# Shaping a minibinder against YdbC

The target is YdbC, an uncharacterized protein from Bacillus subtilis: MLIKKMICEVDAANAEAFAKAQSQWEALSHISGFIKQAGGWRKTIDEPLTAEIISVWENREAYDHFMENEHDSIYEENDQKAVILSIEVTVYEEDKPFVHDLLHNPDIRYEPNWTVLKA

The starting design is a 65-residue minibinder: SWRRELTVRIRRVGPYIVVEVLLGRRRPGRRRARLLERYVFRYPASDPRYTYSSLYKRFSPLYKR

This is the structural model for those sequences.
């Protein structure tokens, strides 16, 4: 499976705006090769706040097709780019048995509205 | 066996945008990454080429140039 891990640094003053933008990914549930997405805030008291989002794809070809053809029409860049201090995107392959733990990290306070499942 | 990771990191540092591309390898319990490329841009307030999305697409090896 292909994993996209996103780590975003966000000023506390912008956390609500970031969370709203991140909750607007429901269209992913119908994208070919999408499996699931989840995310939340790190439980640390460090500043700025850190959001982690994991998306899971069947394979790299499905992820690449999504990013080339469908991502920009769904992604609301103005909201997120205005509220993000930094972003780190890591893409890698993972075996199916290990995917559960990536989406159930004990160091993350998960936001239910950020969860997207394949329809 | 080792699994390849690809990381693009974009951050604002004062008046600059710093873009870093890292190649990593991963096993359960181990992660190592090497910096491949680093770019520094002076951040113009209105230039659409310097949005996080545009920079990610430009410098991600997953996108064609």
């Amino acid at each position: 499976m292909l994993i996209k891990k996103m780590i975003c640094e966000v000023d506390a003053a912008n956390a609500e705006a970031f969370a709203k933008a991140q909750s607007q990914w429901e269209a992913l549930s119908h994208i070919s090769g999408f499996i699931k997405q989840a995310g939340g805030w790190r439980k640390t008291i460090d500043e700025p706040l850190t959001a982690e989002i994991i998306s899971v794809w069947e394979n790299r070809e499905a992820y690449d097709h999504f990013m080339e053809n469908e991502h920009d029409s769904i992604y609301e860049e103005n909201d997120q780019k205005a509220v993000i201090l930094s972003i780190e995107v890591t893409v890698y392959e993972e075996d199916k048995p290990f995917v559960h733990d990536l989406l159930h990290n004990p160091d993350i306070r998960y936001e239910p509205n950020w969860t997207v499942l394949k329809a | 066996s080792w699994r390849r990771e690809l990381t693009v990191r974009i951050r604002r540092v004062g008046p600059y945008i710093v873009v870093e591309v890292l190649l990593g390898r991963r096993r359960p319990g181990r992660r190592r990454a090497r910096l491949l490329e680093r770019y520094v841009f002076r951040y113009p307030a209105s230039d659409p080429r310097y949005t996080y999305s545009s920079l990610y697409k430009r410098f991600s090896p997953l996108y064609k140039r």

The binder's first strand pairs with the edge of a target sheet, with binder L6, V8 and I10 making backbone hydrogen bonds to target V91, V89 and I87. Alongside it, the binder's helix rests on target Y63, M67, Y75 and I84.

All structures and outcomes here come from computational prediction rather than measurement. Each round edits the baseline, the best binder so far.

## The paired strand and the start of the helix

Would I10→L count as an affinity-maturing edit? No, predicted affinity falls sharply. Binder I10 pairs with the backbone of target I87 and lies against its side chain, whereas the leucine variant cannot be placed reliably on the target. Leucine branches farther from the backbone and may fit poorly here, but there are no dependable contacts to confirm that.

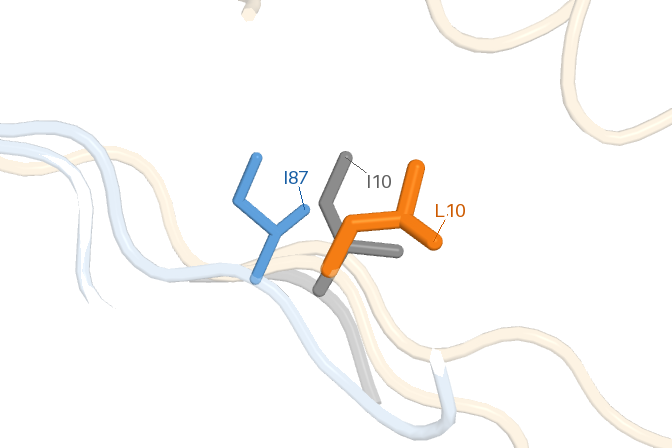
I10→L beside target I87, with the old side chain in gray, the new one in orange and the target in blue. In every panel, a dashed line is a polar contact in that particular model; only those that persist from model to model count as bonds in the text.

Is S53→F worth making? Probably not on this baseline; binding is predicted to fall. The serine, in the binder's helix, touches target Y75, and the ring also reaches target M6 and H71. Meanwhile binder R3 loses its salt bridges to target E94 and D95, so accommodating the ring may carry a cost elsewhere.

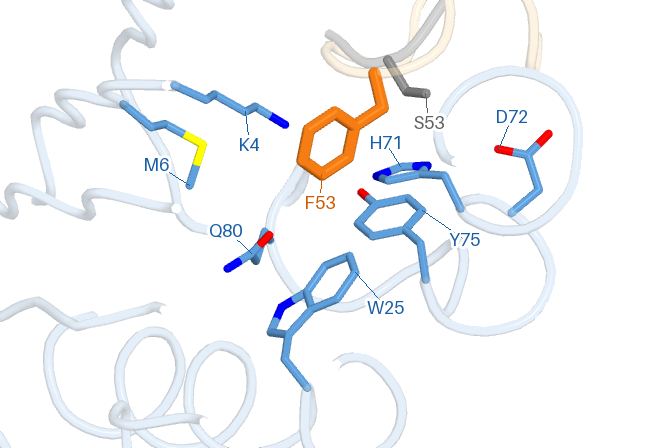
S53→F among target residues including M6, H71 and Y75.

How does a variant with L6→I and Y52→F bind compared with the baseline? It is predicted to bind more tightly and becomes the new baseline. Binder position 6 keeps its backbone bond to target V91. In the helix, binder F52 gives up tyrosine's hydrogen bonds to the backbone of target I84 and L85, but lies along the whole stretch from I84 to I87. That patch may suit a nonpolar ring, though the two edits share the result.

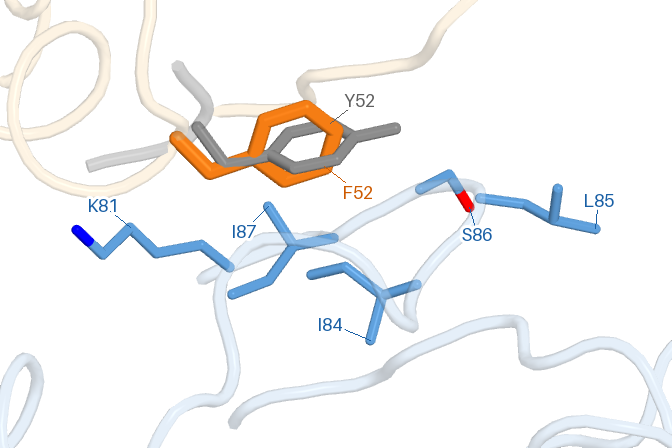
Y52→F beside target K81, I84, L85, S86 and I87.

## Side chains along the first strand

How does R11→I look for binding? Unremarkable, with predicted binding about the same, so R11 stays. Either side chain rests against target S86, which suggests that this contact does not need a positive charge.

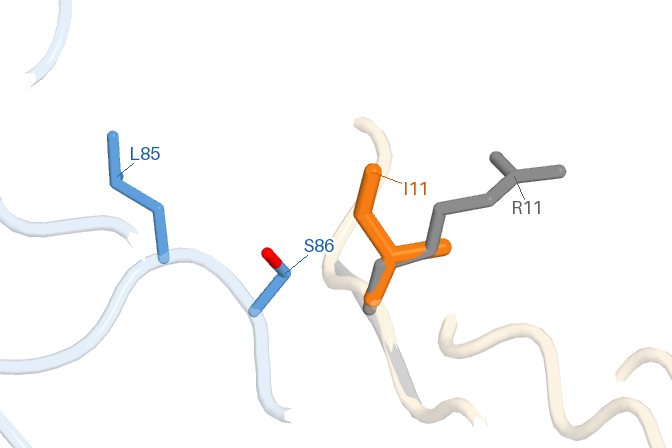
R11→I next to target L85 and S86.

What would you expect E5→K and I10→S to do to binding strength? Probably nothing; the prediction hardly moves, and the baseline stands. Binder position 5 touches target T90 and Y92 with either charge. Binder S10 keeps the backbone bond to target I87 but loses the side-chain packing, and the binder shifts. That packing appears dispensable, at least in this pair of edits.

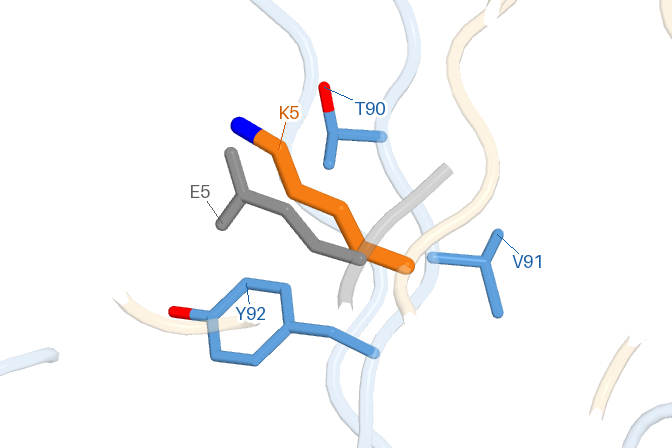
E5→K alongside target T90, V91 and Y92.

Would R3→Y, I10→V and S53→Y together mature affinity? No, they are predicted to erode it. Binder Y3 loses arginine's salt bridge to target D95, while V10 preserves the contacts with target I87. Binder Y53 adds hydrogen bonds to target K4 and H71, but R12 loses its backbone pairing with target L85. Losses along the strand may outweigh gains at the helix, although no single edit can be blamed.

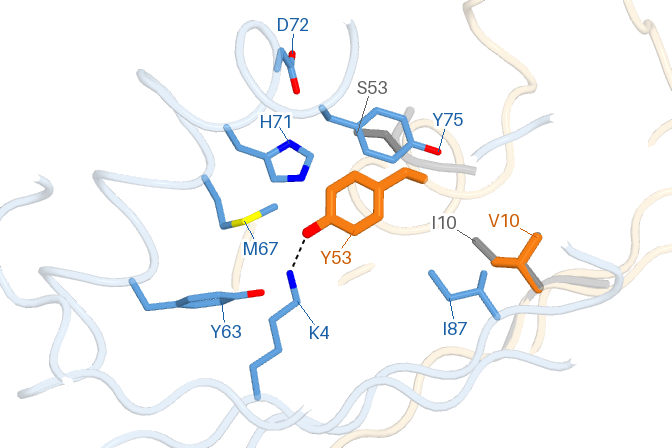
S53→Y and I10→V with target residues including K4, M67, H71, Y75 and I87.

Is there a case for R11→S? Not for binding; no real change is expected, and the edit is left out. Serine still touches target S86. With arginine, isoleucine and serine faring alike, this binder position seems to care little about size or charge.

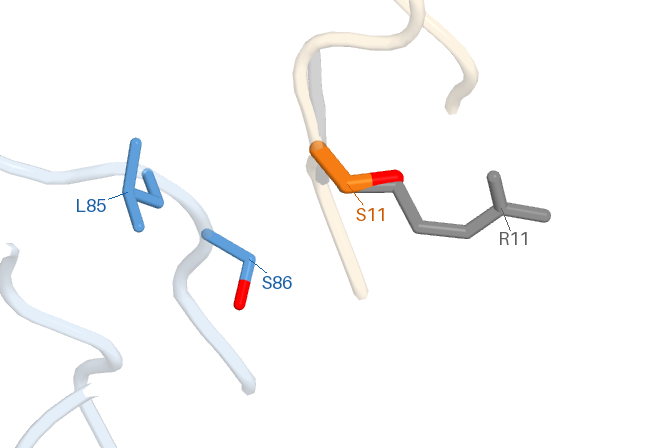
R11→S next to target L85 and S86.

## The helix and its surroundings

How does the P61→R variant compare with the baseline? It is predicted to bind far more tightly and takes over as the baseline. Neither residue makes a lasting target contact, so local contacts do not explain the gain. The binder shifts, bringing its loop residue P28 against target D95 and F98 and letting the backbone of its G29 hydrogen-bond to target E94. Proline lacks the amide hydrogen that helices use for bonding, so replacing it may let the helix, and the whole binder, settle differently.

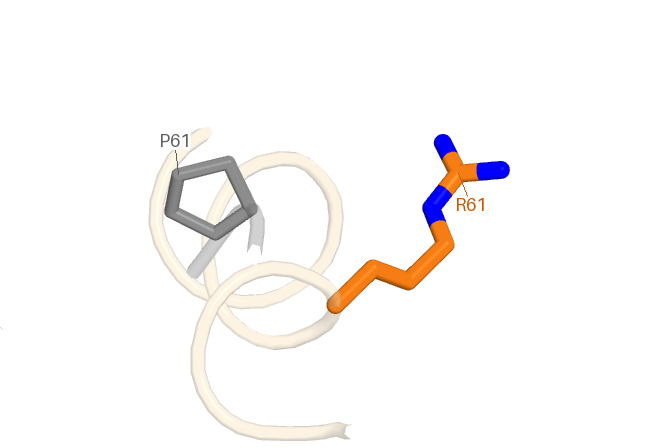
P61→R, with the old binder laid onto the new pose and no target residue near enough to draw.

How do R12→Y, K57→H and S60→I look together? Neutral: predicted binding is about level, and none is kept. Binder position 12 only grazes the target either way. Binder H57 trades a salt bridge with target D72 for contact with M67 and a hydrogen bond to H71, while binder I60 reaches target V91. The gains and losses may simply cancel.

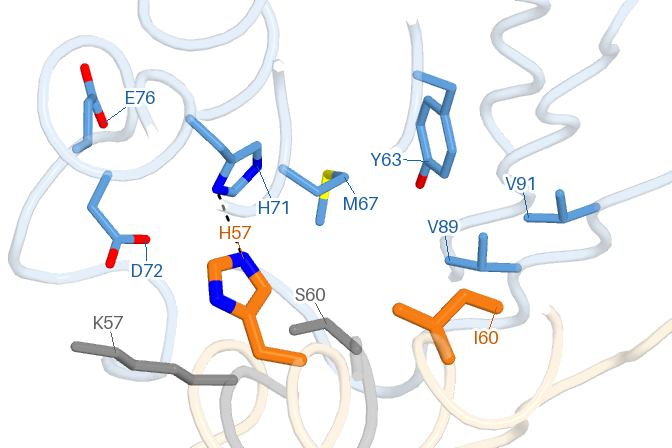
K57→H and S60→I near target residues including M67, H71, D72 and V91.

What should V8→I with S53→F do to binding strength? Probably weaken it, according to the prediction. Binder I8 keeps the backbone bond to target V89, and F53 presses against target M6, H71, Y75 and I87, where serine only brushes the surface. The pose changes, and the binder's loop loses its contacts with target E94 and D95. Fitting the ring here may pull that loop away.

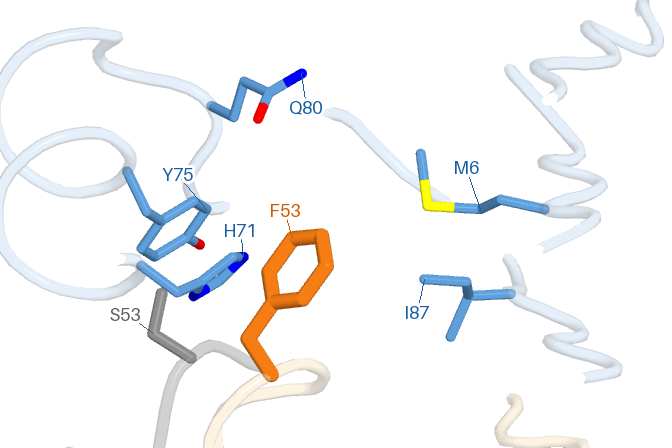
S53→F near target M6, H71, Y75 and I87, with the old binder laid onto the new pose.

Would F52→Y and Y63→V be affinity-maturing edits? No, computed affinity slips slightly. Binder Y52 regains a hydrogen bond to the backbone of target L85 but loses contact with S86. Binder V63 still touches target V91, yet gives up packing against target Y63 and V89 and hydrogen bonds to target R60 and V89. Valine's shorter reach could explain the small loss, but either edit may contribute.

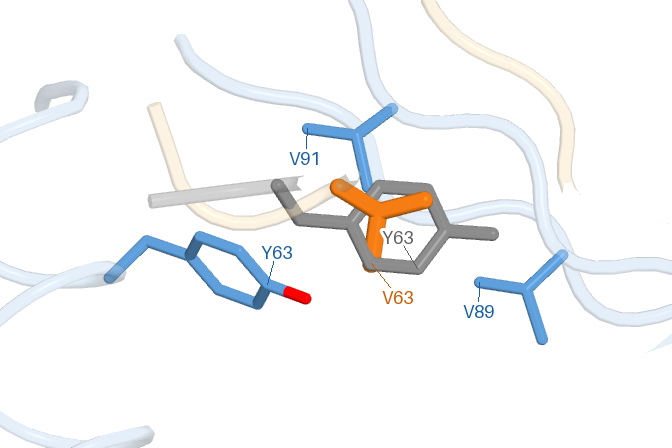
Binder Y63→V facing target Y63, V89 and V91.

Are R26→W, Y56→E and R65→Y worth making? Probably not; binding is predicted to fall steeply. Binder W26 extends its contact from target Y92 to E93 and E94, while binder Y65 loses a backbone bond to target D64. Binder E56 forms a salt bridge with target K4 but loses the ring's packing against target K81 and I87. Placing a charge beside nonpolar target M67 and V89 may be costly, though the binder's P28 and G29 contacts also vanish.

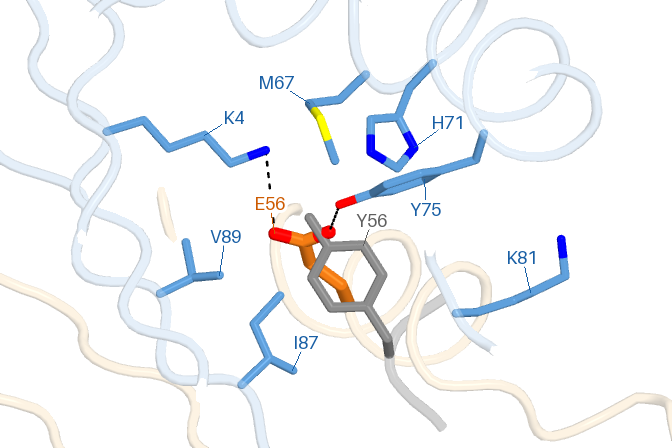
Y56→E among target residues including K4, M67, Y75, I87 and V89.

## Across the sheet, loops and helix

How does the variant with V8→I and P28→R bind relative to the baseline? It is modelled as binding more weakly. Binder I8 retains the backbone bond to target V89. In the loop, proline rests on target D95 and F98, whereas arginine only skims F98. The binder shifts and its G29 loses the bond to target E94, so proline's rigidity may help hold this loop, though that edit is not tested alone.

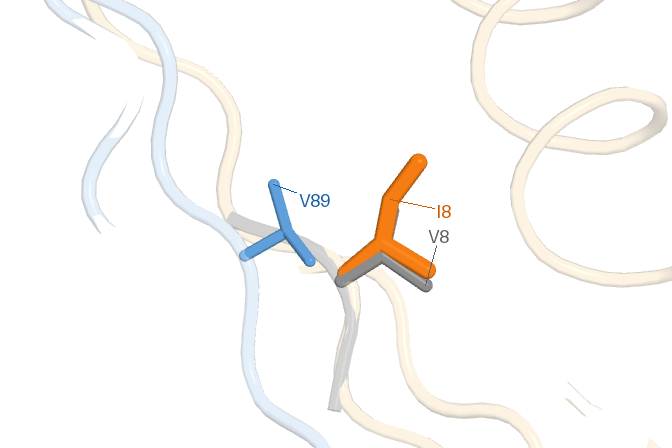
V8→I opposite target V89.

How do V8→I, Y43→F and S53→F look for binding? Promising: predicted binding improves, and all three enter the baseline. Binder I8 pairs with target V89 as valine does, and F53 rests on target Y75 alone, with the loop contacts intact. Without Y43→F, the same pair does worse on the same baseline, so that edit makes the difference in this combination. Position 43, in the binder's third strand, has no stable target contact with either residue; losing its hydroxyl may alter packing within the binder so that F53 fits more easily.

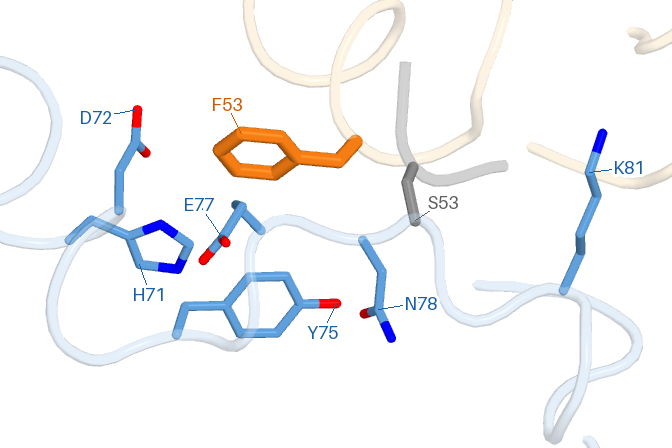
S53→F near target residues including H71, D72, Y75 and K81.

What would you expect from I6→L and T51→N? Probably nothing; predicted binding stays about the same, as does the baseline. Binder position 6 bonds to target V91 through its backbone, which either side chain allows, and loop position 51 makes no lasting target contact before or after.

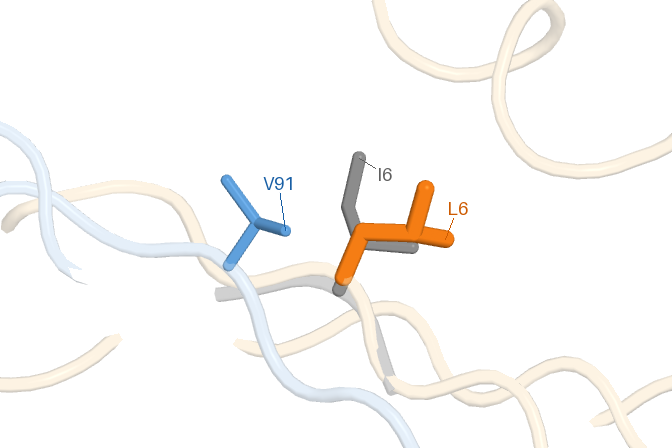
I6→L opposite target V91.

Would I6→L with K64→S mature affinity? No, computed affinity stays flat, and neither is adopted. The backbone bond to target V91 again survives. Binder S64 hydrogen-bonds to target D64, which lysine only brushes, but such a bond may gain little over bonding to water.

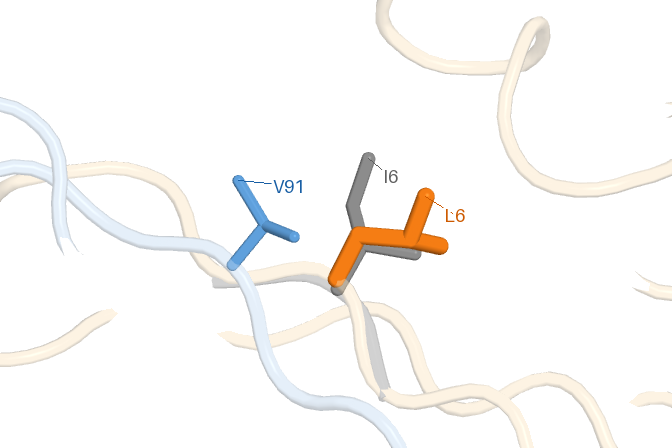
The I6→L edit beside target V91.

Is it worth combining R9→H, R26→F and Y56→R? Probably not; a large drop in binding is predicted. Binder H9 still touches target E88 but loses the salt bridge, and binder F26 stays against target Y92. Binder R56 loses tyrosine's hydrogen bond to target Y63 and its packing on V89, touching target I87 instead and bringing a positive charge close to target K4. Both charged replacements at 56 accompany large losses, suggesting that the site prefers a neutral ring, though each comes with other edits.

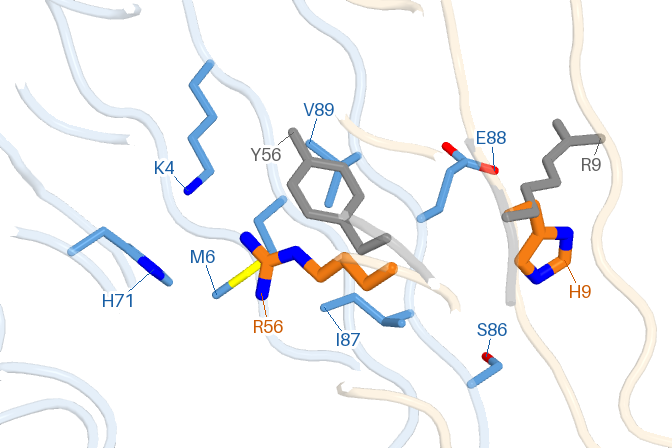
Y56→R and R9→H with target residues including K4, I87, E88 and V89.

How does the variant with T7→H and F52→W compare with the baseline? It is predicted to bind more weakly and is set aside. Binder H7 keeps a hydrogen bond to target T90 and adds one to E88, while binder R9 loses its salt bridge to that glutamate. Binder W52 still touches target I87 but leaves I84, L85 and S86 for K81, and binder F53 comes off target Y75. Tryptophan may be too bulky for this patch, although the two edits cannot be separated.

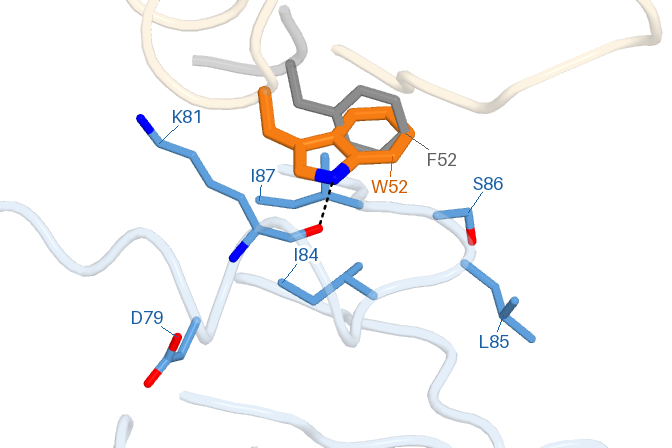
F52→W beside target D79, K81, I84, L85, S86 and I87.

## The whole interface

The best design carries L6→I, V8→I, Y43→F, Y52→F, S53→F and P61→R, and is predicted to bind far better than the start, with a confidently modelled interface.

Its sequence is: SWRREITIRIRRVGPYIVVEVLLGRRRPGRRRARLLERYVFRFPASDPRYTFFSLYKRFSRLYKR

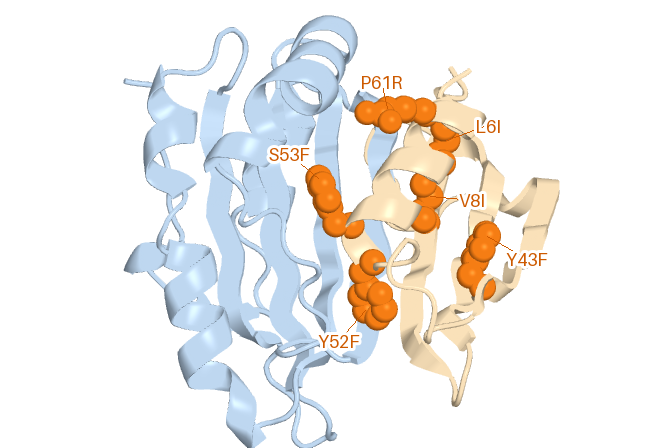
The final complex, with the target in pale blue, the binder in pale orange and side chains that differ from the start as orange spheres.

What does YdbC want from a binder? The predictions favor a strand whose positions 6, 8 and 10 pair with the backbone of target V91, V89 and I87. Isoleucine serves at all three, and position 11 tolerates varied side chains. On the binder's helix, they favor neutral aromatic rings: F52 along target I84 to I87, and Y56 against target Y63 and V89. Binder F53, on target Y75, is favored only in the combination that includes F43.

The predictions also favor arginine over proline at helix position 61, away from the target, while keeping proline at loop position 28 against target D95 and F98. Binder R3, R9 and K57 complete the modelled interface with salt bridges to target D95, E88 and D72.

They argue against leucine at binder position 10 and, less certainly because other edits come along, against a charge at 56, tryptophan at 52 or arginine at 28. Extra contacts from a bulky side chain tend to bring no predicted benefit when the strand or loop loses its own.